The target is a soluble ligand binding domain-containing protein from Actinomycetota.

Target sequence: MTETQTEIPKGSYAAGERVKLPAGAEPPFTVFINGIEQPKGSYRIEGGEIHFGRPIVKEKVGMSRWLAMYLGLFGTYRKNETIDLQFSRGGKVDLRSDLPVIPYAEGEAP

Starting minibinder sequence: NGEIRELTDEELVNLIMEFRKLGKEKESIEYYFIFKVLRLAIEKGVPVILSLKASEKEIIKYAYKLARKYFPKYYREYLKIVQ

In silico complex, binder last:
């Protein structure tokens, strides 16, 4: 694995490649990254997780920027790949947003 | 077409994802608030009565109405931040 600025933007990092399904989530599943519906073949759902097969990129954010966002001076993280999942629960459509990425184990990061 | 009616949950998800695609909630606490209100409407089963052709301005105005009526705690916390 080599890191270049063309793959992981400066100020960002590879957060992981998997996301846990929300509790009680049932098919059909629709995965969105930054609001863009992902083709079914671009990810797998198995073992209660969504597997992307590629790094999900997040922005490194210091405490001062987090505080500014909390105080309403800035929006959310600009370079983050935000993962939202549409699913069924109890026969009804549900949506969970900003699903946390399962971090790489020690030594697994690209 | 442009009739005002209750949106299906799928239509509401698509509306929310339009905000995501434009990244406006990443640039503005107001758009982030609107995004959260619409998401909460899905979660809590609150009907959203709006035209599929509603303008961004109309959606924002409607989301404020929705927040005041059904999510007053979040509305008050938002006001503390922006006032």
């Amino acid at each position: 694995m080599t890191e270049t600025q063309t793959e992981i933007p400066k100020g960002s990092y590879a957060a992981g490649e998997r996301v846990k399904l929300p509790a009680g989530a049932e098919p059909p599943f629709t995965v969105f990254i930054n609001g863009i519906e992902q083709p079914k073949g671009s990810y797998r759902i198995e073992g209660g997780e969504i597997h992307f097969g590629r790094p999900i990129v997040k922005e490194k954010v210091g405490m001062s920027r987090w505080l500014a966002m909390y105080l309403g001076l800035f929006g959310t993280y600009r370079k983050n790949e935000t993962i939202d999942l549409q699913f069924s629960r109890g026969g009804k459509v549900d949506l969970r947003s900003d699903l946390p990425v399962i971090p790489y184990a020690e030594g697994e990061a690209p | 077409n442009g009739e005002i009616r209750e949106l299906t949950d799928e239509e509401l998800v698509n509306l929310i994802m339009e905000f995501r695609k434009l990244g406006k909630e990443k640039e503005s606490i107001e758009y982030y608030f609107i995004f959260k209100v619409l998401r909460l409407a899905i979660e809590k089963g609150v009907p959203v009565i709006l035209s599929l052709k509603a303008s961004e301005k109309e959606i924002i105005k409607y989301a404020y109405k929705l927040a005041r009526k059904y999510f007053p705690k979040y509305y008050r916390e938002y006001l503390k931040i922006v006032q």

All structures here are predictions, and every effect on binding is computed from them rather than measured.

## Variant 1: E10L

E10L, in helix 1 of the binder, is strongly disfavored by the calculation. Glu10 only grazes target Gln86, yet with leucine the binder cannot be placed reliably on the target. So small a contact does not explain so large a loss. The starting design remains the reference for comparison.

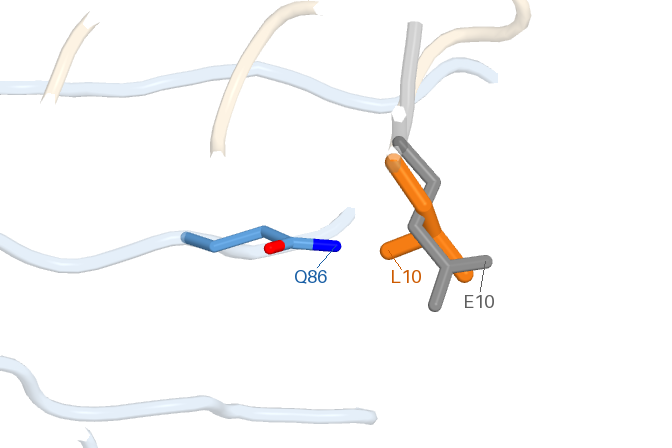
E10L laid onto the reference pose, with the old side chain in gray, the new one in orange and target Gln86 in blue. Throughout, dashed lines are the polar contacts of just the one model drawn; the description keeps to bonds found in a majority of the models.

## Variant 2: Y32D

With Y32D in helix 2, predicted affinity rises sharply. Tyr32 brushes target Thr76, while aspartate finds no stable partner. The binder shifts, and its Arg39 gains a hydrogen bond to the backbone of target Leu95, although its Arg20 and Glu27 stop packing against target Thr82 and Arg78, respectively. The benefit may be indirect, with removal of the bulky ring letting the binder settle differently. This variant becomes the reference.

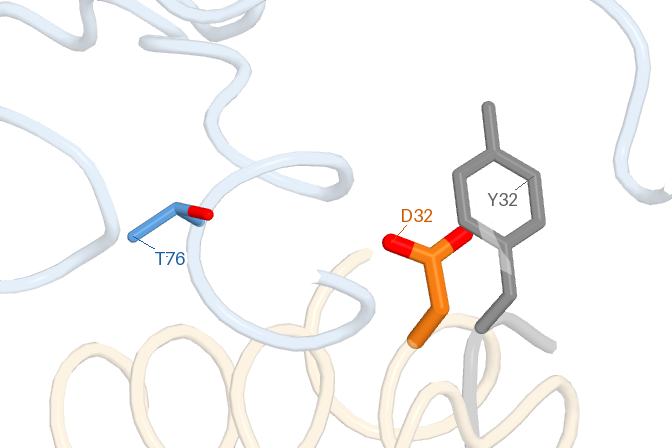
Y32D beside target Thr76.

## Variant 3: R20Q

The helix 1 swap R20Q is expected to hurt badly. Arg20 lies against target Gly35 and forms salt bridges with target Asp84 and Asp98, whereas the variant yields no dependable complex. Glutamine can still hydrogen-bond, but it is shorter and neutral, so it probably cannot serve this acidic patch. Arg20 stays.

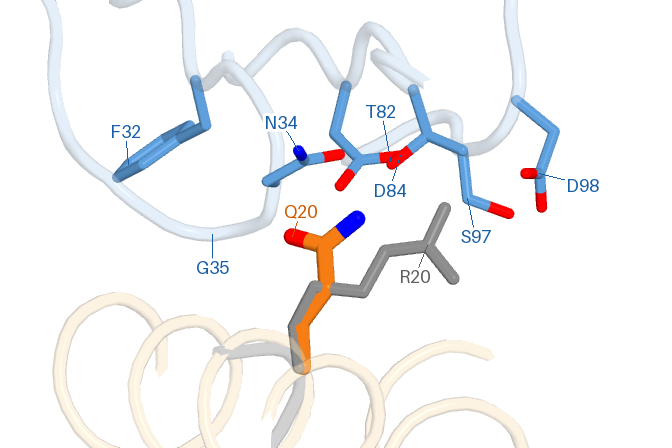
R20Q laid onto the reference pose, with target residues including Gly35, Asp84 and Asp98.

## Variant 4: R39I

R39I, in helix 2, leaves predicted affinity about level. Arg39 contacts target Leu95, Arg96 and Ser97 and hydrogen-bonds to the Leu95 backbone, but puts its positive charge near that of Arg96. Isoleucine keeps only the Leu95 packing.

The pose moves: binder Lys24 gains a hydrogen bond to target Thr82, while binder Arg20 and Lys36 lose their salt bridges to target Asp98. Gains and losses appear to cancel, and the swap is not kept.

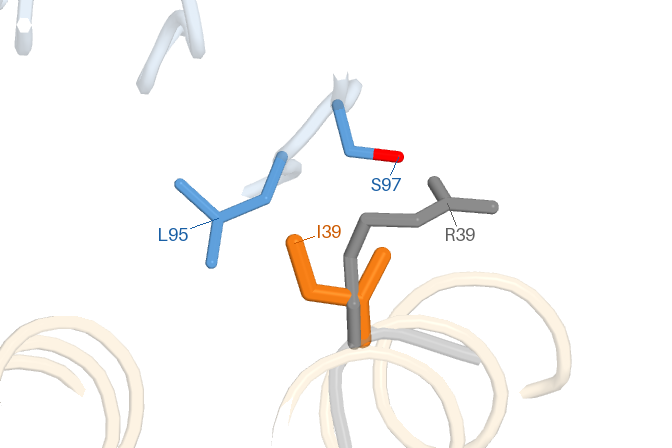
R39I near target Leu95 and Ser97, with the old binder laid onto the new pose.

## Variant 5: R20S

Predicted affinity falls steeply with R20S. Serine has neither the length nor the charge to replace arginine's salt bridges to target Asp84 and Asp98, and the binder's placement becomes uncertain. Together with R20Q, this suggests that polarity alone is not enough at this helix 1 position. The reference is unchanged.

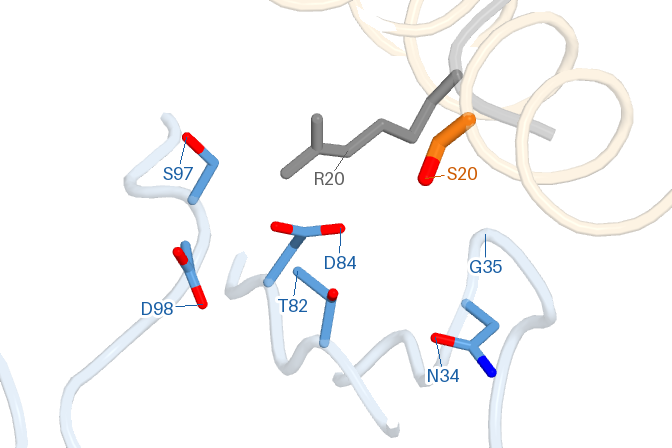
R20S among target residues including Thr82, Asp84 and Asp98.

## Variant 6: E27D

The calculation is essentially indifferent to E27D, in the loop after helix 1. Glu27 makes only glancing contact with target Phe74, and aspartate has no lasting contact at all. Shortening a loosely engaged side chain while preserving its charge plausibly changes little for the target. Glu27 is retained.

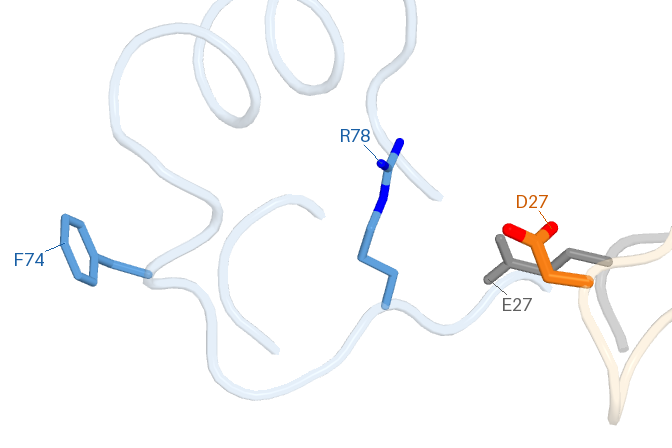
E27D with target Phe74 and Arg78.

## Variant 7: D9I

D9I, in helix 1, is expected neither to help nor to hurt. Both aspartate and isoleucine rest against target Val93, so the more hydrophobic residue reaches no new partner. Elsewhere, contact with target Leu95 passes from binder Ile16 to Val13, binder Arg39 moves its hydrogen bond from target Leu95 to Ser97, and binder Lys36 loses its salt bridge to target Asp98. This looks like an even trade, and Asp9 stays.

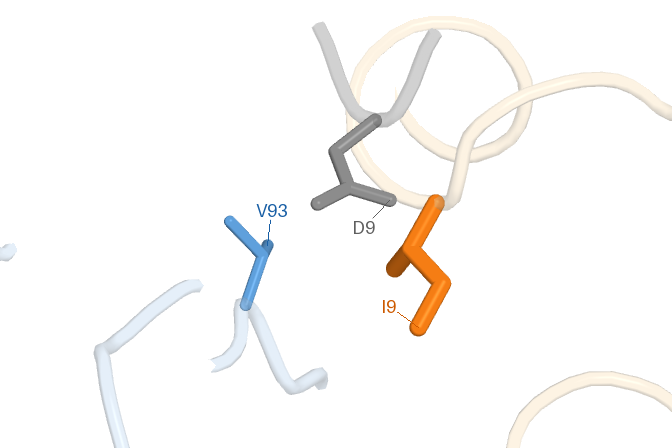
D9I next to target Val93.

## Variant 8: M17S

The calculation heavily disfavors M17S in helix 1. Met17 fits against target Phe32, Gly35, Asp84 and Leu95, a spread that suits a long, flexible, nonpolar side chain. With serine, no trustworthy binding arrangement emerges. The small hydroxyl-bearing residue likely leaves a gap in the middle of the interface, and the reference keeps methionine.

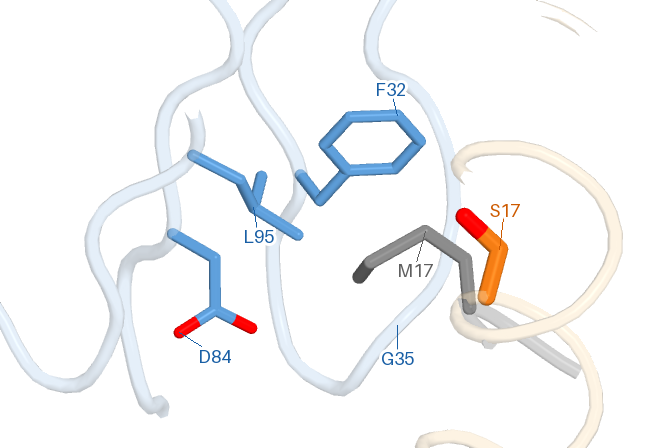
M17S laid onto the reference pose, with target Phe32, Gly35, Asp84 and Leu95.

## Variant 9: V13Q

V13Q, also in helix 1, brings a large fall in predicted affinity. Val13 sits against target Phe32 and Gln86, while the glutamine variant has no reliable docking position. A compact nonpolar residue seems to suit the space beside the aromatic ring, where a longer side chain ending in an amide may be hard to accommodate. The swap is dropped.

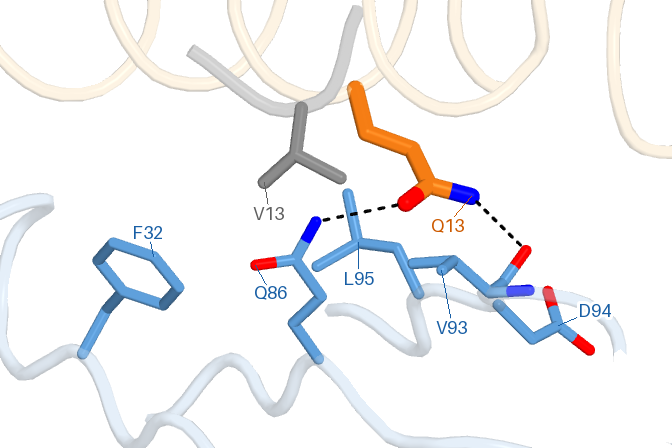
V13Q with target residues including Phe32, Gln86 and Leu95.

## Variant 10: I16F

The helix 1 swap I16F is expected to hurt considerably. Phenylalanine touches target Leu95 just as isoleucine does, but binder Lys21 loses contact with target Ile36. Binder Arg39 also loses its hydrogen bond to the Leu95 backbone, though it escapes the like charge of target Arg96. The larger ring may disturb how the helices sit without adding a partner of its own. Ile16 stays.

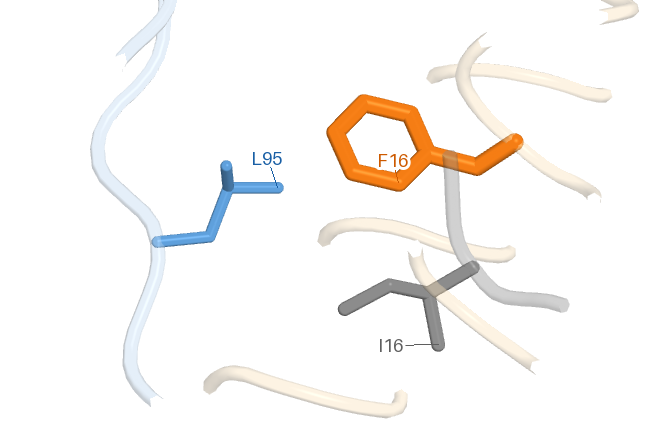
I16F beside target Leu95.

## Variant 11: R39L

Predicted affinity hardly moves with R39L in helix 2. Like isoleucine, leucine keeps the packing against target Leu95 while giving up the backbone hydrogen bond and the charge near target Arg96. In the shifted pose, binder Lys24 hydrogen-bonds to target Thr82 and binder Ile29 meets target Phe74, but the salt bridges to target Asp98 disappear. Arginine appears dispensable here, though this replacement offers no advantage and is not adopted.

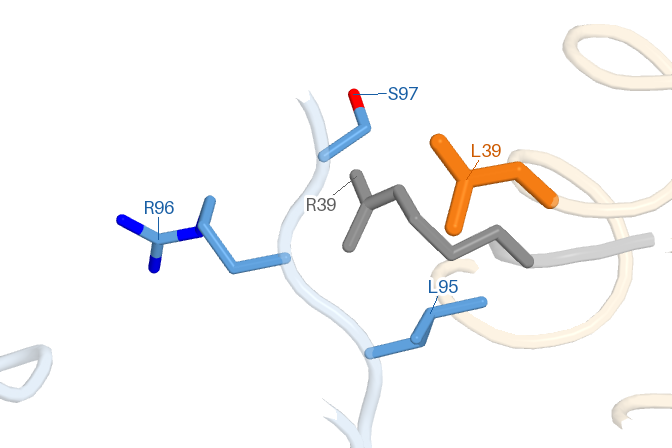
R39L with target Leu95, Arg96 and Ser97.

## Variant 12: M17N

M17N is disfavored by a wide margin in the calculation. Where methionine reaches from helix 1 across target Phe32, Gly35, Asp84 and Leu95, asparagine leaves the complex poorly defined. It is larger than serine but still short and polar, reinforcing the inference that this spot needs nonpolar bulk. Met17 remains.

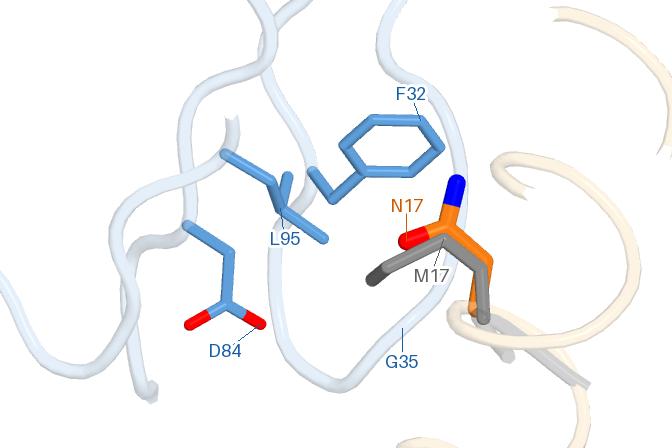
M17N overlaid on the reference pose, with target Phe32, Gly35, Asp84 and Leu95.

## Variant 13: D9V

With D9V, predicted affinity stays roughly where it is. Valine takes over aspartate's contact with target Val93, and the surrounding contacts rearrange as they do with D9I. Neither branched hydrophobic residue improves on aspartate, suggesting that this site near the start of helix 1 is tolerant but has little to gain from nonpolar character. The reference stands.

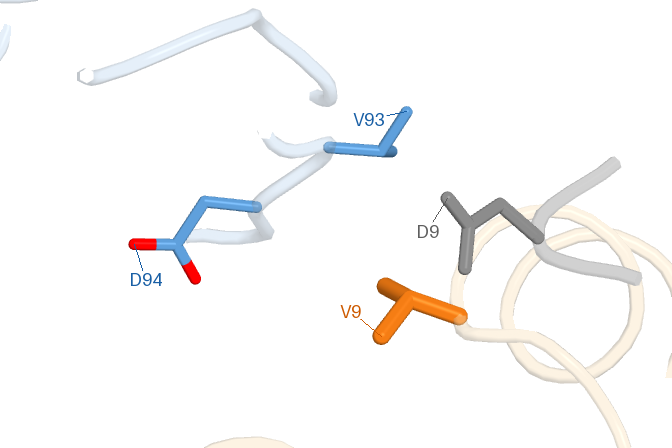
D9V near target Val93 and Asp94.

## Variant 14: V13Y

V13Y is expected to hurt severely. Valine nestles against target Phe32 and Gln86, but tyrosine gives no credible bound position. Although its ring could in principle stack with that of Phe32, there is probably too little room. Both tyrosine and glutamine are larger and more polar than valine, so size and polarity cannot be separated as causes. Val13 is kept.

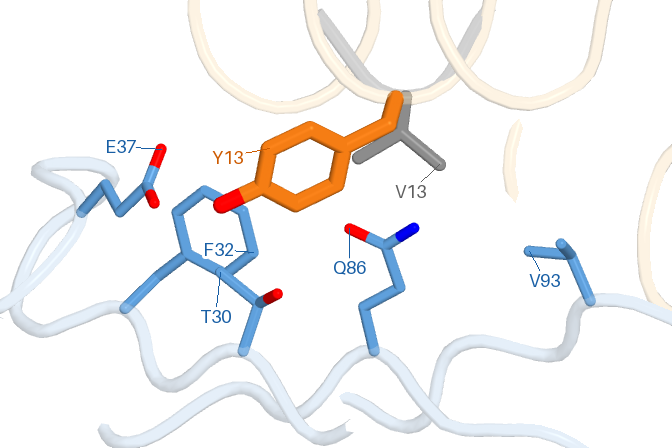
V13Y laid onto the reference pose, with target residues including Phe32, Glu37 and Gln86.

## Variant 15: I42F

The calculation favors I42F in helix 2. Ile42 contacts target Asp94, and phenylalanine extends that contact to Leu95. As the pose adjusts, binder Val13 reaches target Leu95, binder Arg20 regains target Thr82, and binder Arg39 hydrogen-bonds to target Ser97.

In exchange, binder Met17, Phe35 and Lys36 lose their respective interactions with target Gly35, Ser97 and Asp98. Broader coverage of the target strand by the ring plausibly outweighs these losses. The new reference carries Y32D and I42F.

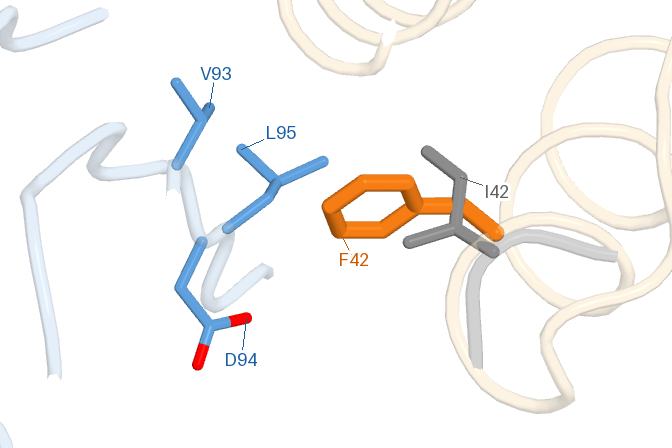
I42F with target Val93, Asp94 and Leu95, the old binder laid onto the new pose.

## Variant 16: R39E

Predicted affinity rises with R39E, a charge reversal in helix 2. Arg39 now hydrogen-bonds to target Ser97 and forms a salt bridge with target Asp98, and glutamate keeps only the hydrogen bond. Binder Arg20 also loses its Asp98 bridge, but binder Val13, Met17 and Arg20 gain packing against target Phe32, Gly35 and Asn34, respectively. Closer seating of helix 1 may explain the gain. The swap is carried forward.

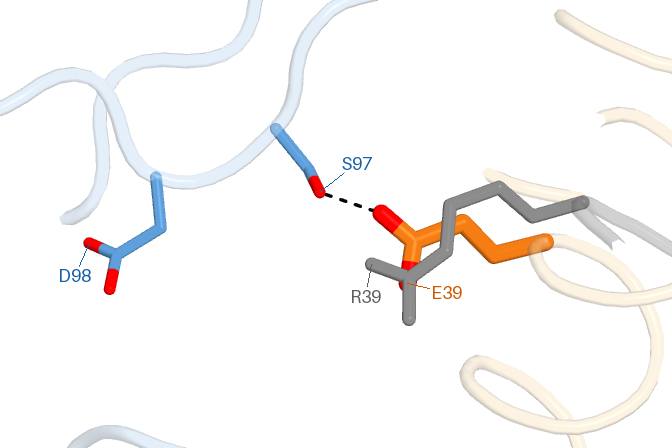
R39E beside target Ser97 and Asp98.

## The resulting design

The best design combines Y32D, I42F and R39E, and its predicted affinity is far above that of the start.

Final sequence: NGEIRELTDEELVNLIMEFRKLGKEKESIEYDFIFKVLELAFEKGVPVILSLKASEKEIIKYAYKLARKYFPKYYREYLKIVQ

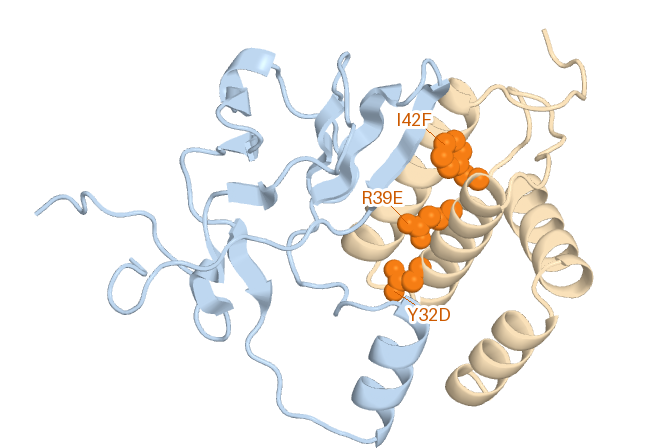
The whole final complex, with the target in pale blue, the binder in pale orange and the side chains that differ from the start as orange spheres.

In this confidently modelled complex, binder Asp32 has partners that it lacks when first introduced: it hydrogen-bonds to target Tyr70, touches Phe74 and forms a salt bridge with Arg78. Binder Ile29, Phe33 and Lys36 also gather around target Phe74, while binder Ile81 in helix 4 lies against the target's helical Trp66, Met69, Tyr70 and Leu73.

## What the target wants

The predictions favor an interface anchored by binder helix 1, with compact nonpolar Val13, branched Ile16 and long, flexible Met17 covering the strand surface around target Phe32 and Leu95. Beside them, binder position 20 calls for a long, positive side chain to pair with target Asp84. Bridging to target Asp98 appears optional.

On binder helix 2, the calculation prefers a small acidic residue to tyrosine at 32, glutamate to arginine at 39 opposite target Ser97, and an aromatic ring at 42 over target Val93 to Leu95. Binder positions 9 and 27 tolerate the swaps tried without benefiting from them. The changes to avoid, according to the predictions, are larger side chains at 13 or 16, short polar ones at 17, neutral replacements at 20 and, for reasons the contacts leave open, leucine at 10.